Side-chain swaps in a nanobody directed at plant SRP19

A binder to a loop-rich protein surface has to cover exposed hydrophobic side chains while also satisfying the charges and backbone groups that lie among them. This was the problem posed by the signal recognition particle 19 kDa protein (SRP19) of land plants, approached here with a nanobody (VHH). All structures and binding changes were computed by a predictive model, and none was measured.

Target sequence: MDGGGGGGDLRSSIKKWNVIYPVYINSKKTVAEGRRIASGKACPDPTCVEIADCCHHLKIPHAIELDKAYPRDFFQVGRVRVQLKKEDGSPVNPSIKTKKQLLIQIAELVPKHHGRTKKQEPASSSAAGTSKPGGKGGKKKK

Starting nanobody: QVQLVETGGGLVQPGGSLRLSCTASGFTFSLVAMTWYRQAPGKQRELVAVIFGSDGRTNYTDSVRGRFTISRDNTKNMVYLQMNSLKPEDTAVYYCNVANGYSWGQGTQVTVSS

Predicted complex (target, then binder):
Amino acid sequence: MDGGGGGGDLRSSIKKWNVIYPVYINSKKTVAEGRRIASGKACPDPTCVEIADCCHHLKIPHAIELDKAYPRDFFQVGRVRVQLKKEDGSPVNPSIKTKKQLLIQIAELVPKHHGRTKKQEPASSSAAGTSKPGGKGGKKKK
Amino acid sequence: QVQLVETGGGLVQPGGSLRLSCTASGFTFSLVAMTWYRQAPGKQRELVAVIFGSDGRTNYTDSVRGRFTISRDNTKNMVYLQMNSLKPEDTAVYYCNVANGYSWGQGTQVTVSS
């Protein structure tokens, strides 16, 4: 119970949460590049937003950090902090006791994410942008 | 909620230059990494460049390294992509985004004539 004084704000407490980088579950990356689950259980090109939405669905407290990148590859941008255990040490979701279990469940859910199942229609019929250039300020007075 | 508007595209000759701009709103701009992506017809969208908010570090895909420069102005909530020495293979719709793909705007077309 003696926590050493600072209950701290929420930001302080989430610094101890587990971190998930999108590469951990990306089927297009190798283990050497950072994947942490079997390629058959992974999913293609997950984003940190999709990972966060999956955490929300699984009722896992999370925070997106949009100014961070995988340490070994700054091009792999974004990460999600997740709380696996409550303050008393019990699992937040009884079905998810380890980080690897969470990664596998997220990877299973990402392809079912509404942004993917709605599937971007080819933009062939959209955007009949009838480019009428607005009369941007008359440069014409010369 | 998050809005991203790309401008500055156009038609240029090989070897030419363009400067793309992205206006961002709906979030605390200085706390997020900003990215440029591009998508050529029939191809998947690819990451081109990233700039981080907290330390200003940048990175680029190999095909544009040395030719493109990403920058940001946190006082105006803007991200820029200076594109020099343009090649026909740079022809694409260019999009800015937050981190690694959050919400997509309409993009801005860049066409490098062959």

Residues are numbered sequentially along each chain, not by an antibody scheme. In the starting model, nanobody CDR1 met target L66 and D67, CDR2 met target D67 to A69 and F75, and CDR3 met target T47, V49 and V77. Framework residues L47 and T61 also lay against target F75. Each mutant carried one swap in the nanobody and was compared with the template, meaning the best design up to that point.

F52N replaced a CDR2 phenylalanine that rested against target D67, K68 and A69. The mutant was predicted to bind far less avidly than the template. The model could not place it reliably, perhaps because asparagine was too short to cover the surface that the ring had covered.

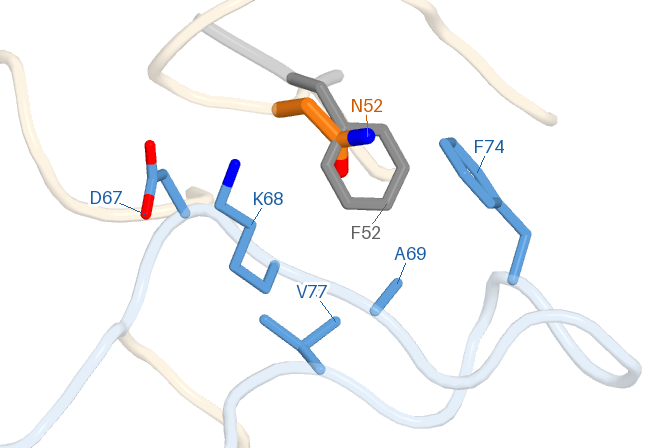
F52N beside target D67, K68, A69, F74 and V77, with the old side chain in gray, the new one in orange and target residues in blue. Dashes in these pictures mark polar contacts in a single prediction; the text follows the consensus of the predictions, so the two can differ.

F52Y added a hydroxyl to the same ring, beside target D67 to A69. Taken on its own, it appeared binding-neutral in the model, and the template was kept. The tyrosine retained the old contacts, reached target F74 and V77, and hydrogen-bonded to the F74 backbone, while nanobody Y102 gained contact with target H113. The new bond may only have repaid the cost of stripping water from the hydroxyl.

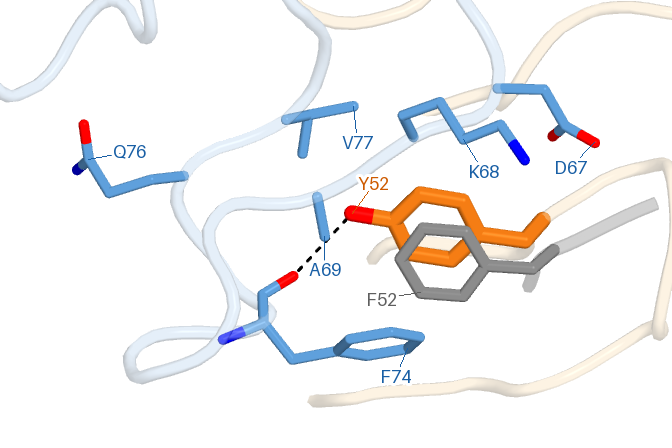
F52Y with target D67, K68, A69, F74, Q76 and V77.

Y102F removed the hydroxyl from a CDR3 tyrosine that lay against target V49. It was predicted to be a setback, and no dependable binding geometry emerged. The hydroxyl had no identified hydrogen bond to the target, so the contacts did not explain the loss.

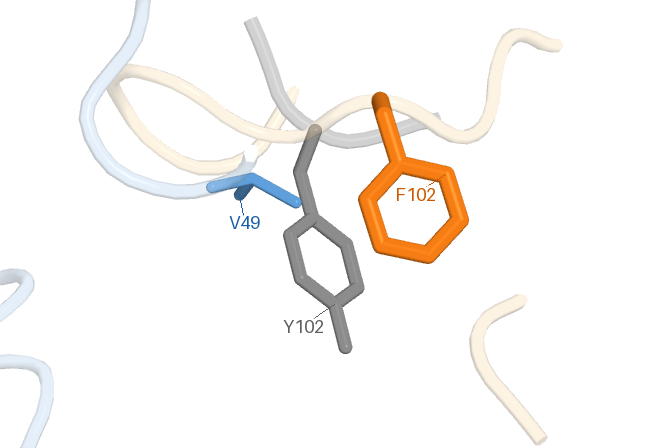
Y102F overlaid on the template's pose, with target V49.

F52K put a flexible, positively charged side chain in place of the ring against target D67 to A69. The mutant was expected to bind more avidly and became the template. The pose shifted: K52 lay against target D67 and F74, and nanobody framework Q44 gained a hydrogen bond to target K28. Lysine plausibly supplied the reach that asparagine lacked, along with a charge suited to the nearby aspartate, although no salt bridge was identified.

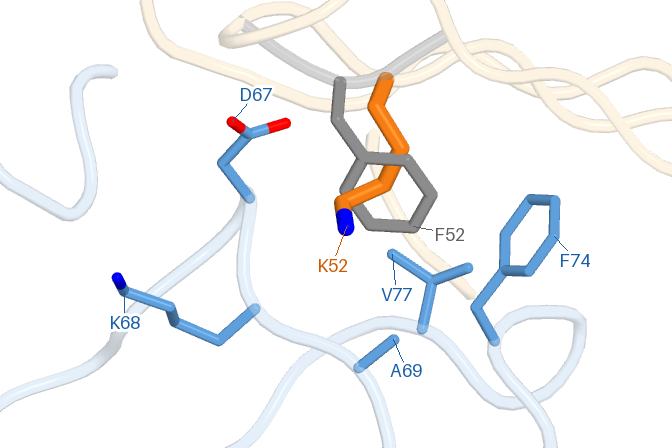
F52K with target D67, K68, A69, F74 and V77.

Y102V shortened the CDR3 tyrosine, which in the new template contacted both V49 and L66 of the target. By itself, the swap appeared to disfavor predicted binding strongly, and the complex was left uncertain. Valine probably could not span the two residues, though the earlier phenylalanine result suggested that a ring was not sufficient either.

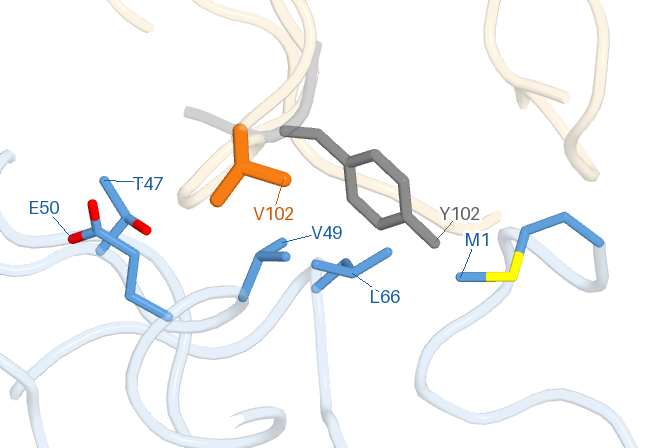
Y102V overlaid on the template's pose, with target M1, T47, V49, E50 and L66.

G101A added a methyl group to a CDR3 glycine that grazed target T47 and V49. The prediction was a large setback, with no trustworthy placement. Glycine may have allowed a close approach, or a backbone conformation, that alanine could not match.

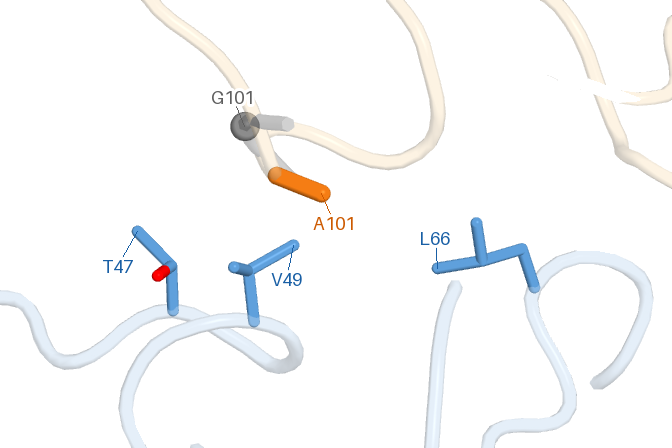
G101A with target T47, V49 and L66.

T58A trimmed a CDR2 threonine at the fringe of target F74. The mutant was expected to bind about as well as the template and was not carried forward. The pose moved, but alanine kept the same faint contact, suggesting that the threonine's hydroxyl and methyl contributed little.

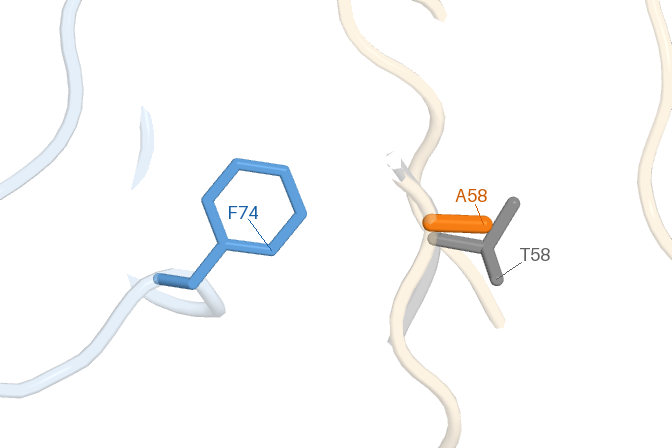
T58A with target F74.

A99Q lengthened a CDR3 alanine nestled against target L66 and V77. Taken alone, it appeared to disfavor binding strongly in the model, which found no convincing arrangement. A long, polar amide was probably a poor fit for a small hydrophobic space.

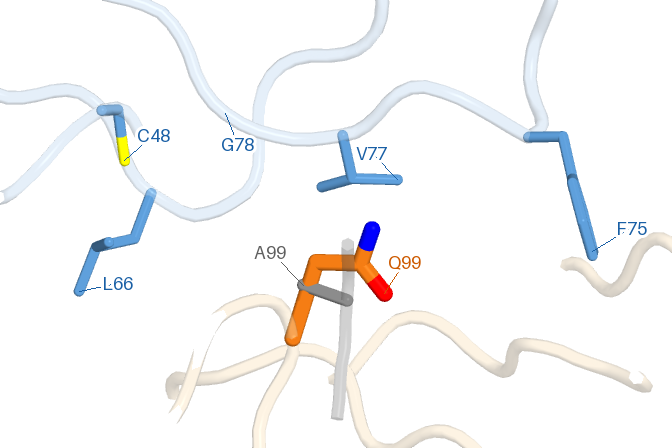
A99Q with target C48, L66, F75, V77 and G78.

G53S gave a side chain to the CDR2 glycine whose backbone hydrogen-bonded to target D67. It was likely a large setback for predicted binding, and the mutant's position was unresolved. Serine may have crowded the aspartate or distorted the turn that presented the backbone to it.

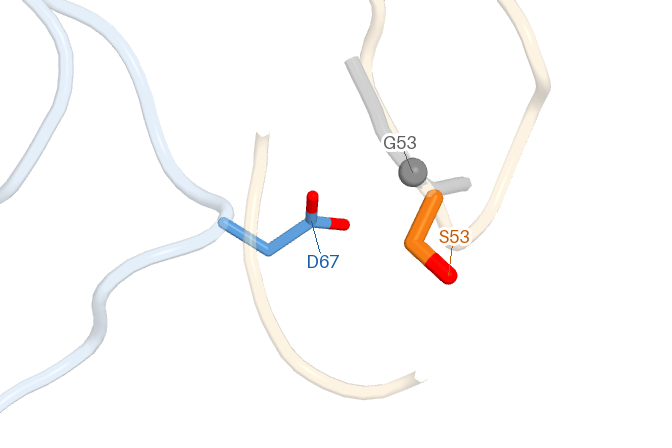
G53S with target D67.

N100H replaced a CDR3 asparagine that contacted target T47 and hydrogen-bonded to the backbone of target P46 and C48. The mutant was predicted to bind much less avidly and could not be docked with confidence. Histidine can form hydrogen bonds, but its bulkier ring presumably could not reproduce the amide's geometry.

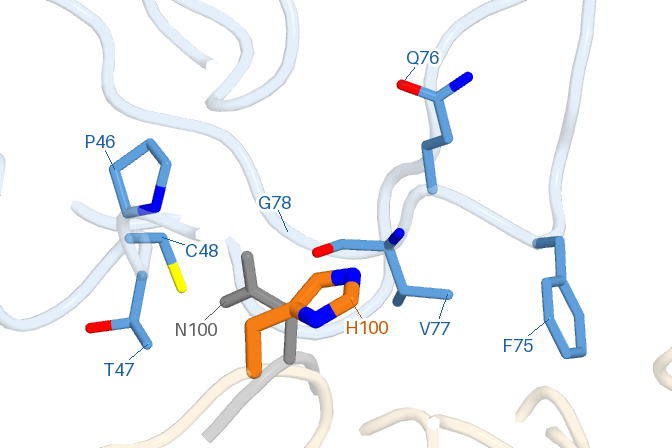
N100H overlaid on the template's pose, with target P46, T47, C48 and F75 to G78.

G101F introduced an aromatic ring at the glycine that skimmed target T47 and V49. On its own, it appeared highly unfavorable to modelled binding, and no reliable complex resulted. Since alanine had also fared badly, the position seemed intolerant of side chains, whether small or large.

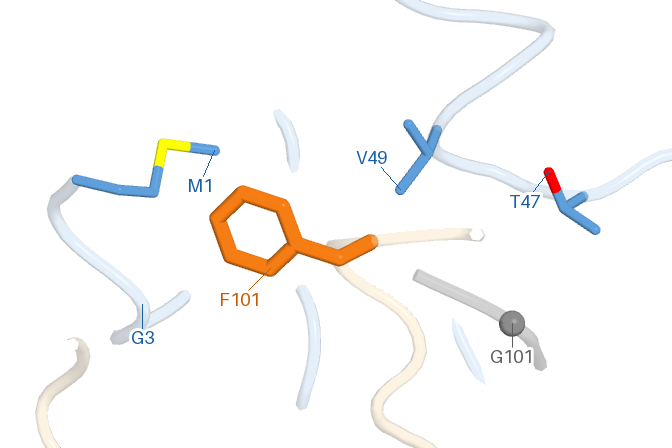
G101F overlaid on the template's pose, with target M1, G3, T47 and V49.

N100T placed a short, branched alcohol where asparagine bonded to the backbone of target P46 and C48. This was computed to be a large setback, without a well-defined binding mode. Together with the histidine result, it suggested that polarity alone was not enough and that the amide's length and shape mattered.

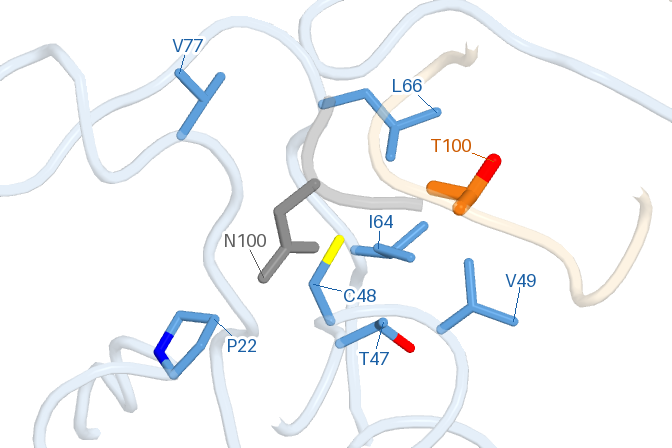
N100T overlaid on the template's pose, with target P22, T47, C48, V49, I64, L66 and V77.

S103N enlarged a CDR3 serine that only brushed target G129. The mutant was expected to bind far less avidly, and its orientation was uncertain. So slight a contact did not account for the result; an effect on the shape of CDR3 was one possibility.

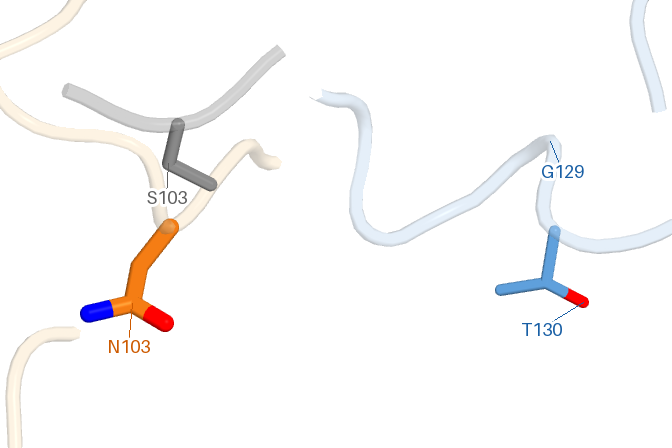
S103N with target G129 and T130.

V32T exchanged a methyl for a hydroxyl on a CDR1 valine that leaned against target L66. In isolation, it appeared to disfavor predicted binding. T32 still met L66, but the pose shifted, with nanobody A33 gaining target V77 and nanobody A99 losing target L66. Keeping the branched shape while adding polarity may have disturbed the fit around the leucine.

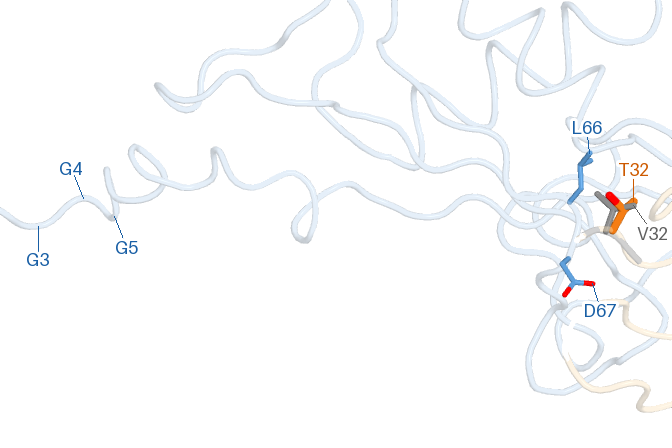
V32T with target G3 to G5, L66 and D67.

V32S put a smaller, unbranched alcohol in place of the same valine beside target L66. It was predicted to be an improvement and joined F52K in the template. S32 kept the L66 contact, and in a shifted pose nanobody A33 gained target V77. The bond from nanobody Q44 to target K28 was lost, as was a contact between nanobody V50 and target V77. Threonine had produced the same A33 contact, so that alone did not explain the gain. Serine's smaller size may have let CDR1 settle while A99 stayed against L66.

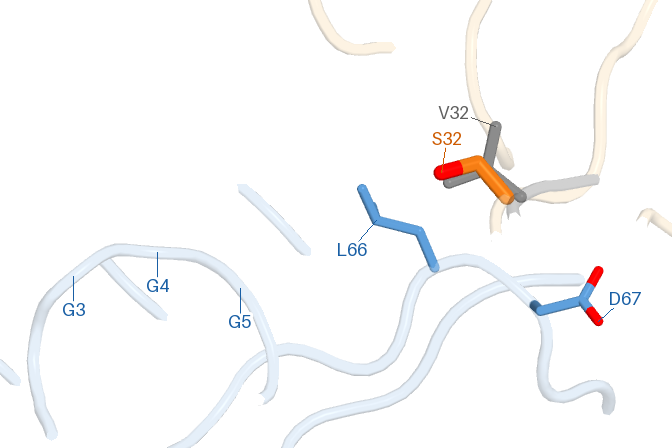
V32S with target G3 to G5, L66 and D67.

L31R brought a long, charged side chain to a CDR1 leucine in glancing contact with target L66 and D67. The mutant was predicted to bind far less avidly than the template, and the model did not settle on a placement. The leucine's weak contacts offered no clear explanation, but a positive charge near D67 was evidently not helpful everywhere.

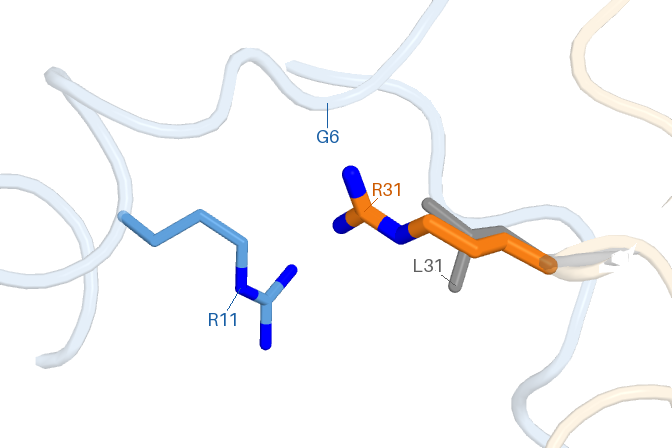
L31R overlaid on the template's pose, with target G6 and R11.

The best design overall combined F52K and V32S. It was predicted to bind far better than the starting nanobody, although its modelled interface carried only moderate confidence.

Final nanobody: QVQLVETGGGLVQPGGSLRLSCTASGFTFSLSAMTWYRQAPGKQRELVAVIKGSDGRTNYTDSVRGRFTISRDNTKNMVYLQMNSLKPEDTAVYYCNVANGYSWGQGTQVTVSS

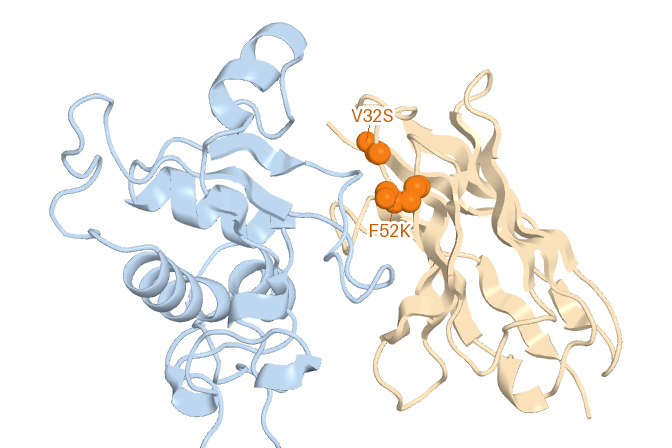
The final complex, with the target in pale blue, the nanobody in pale orange and the swapped side chains, S32 and K52, as orange spheres.

The predictions favored a binder that fitted closely around target L66 and D67. Nanobody A33 paired its backbone with that of L66, while A33, G53 and S54 hydrogen-bonded to D67. Small side chains suited this region: serine at nanobody position 32, glycine at 53 and alanine at 99. Position 52 favored a long side chain, with lysine ahead of the aromatics. Target F74 and F75 were covered by nanobody L47, V50, K52, R57, N59 and T61, most of them untested, while neighboring position 58 tolerated alanine.

Against target P46 to V49, the predictions favored leaving CDR3 intact, with an asparagine at nanobody position 100 to bond to the backbone, glycine at 101, tyrosine at 102 and serine at 103. They argued against side chains on either glycine, extra bulk at 99 or 103, asparagine at 52, threonine at 32 and arginine at 31, and against assuming that a residue with little target contact was free to change.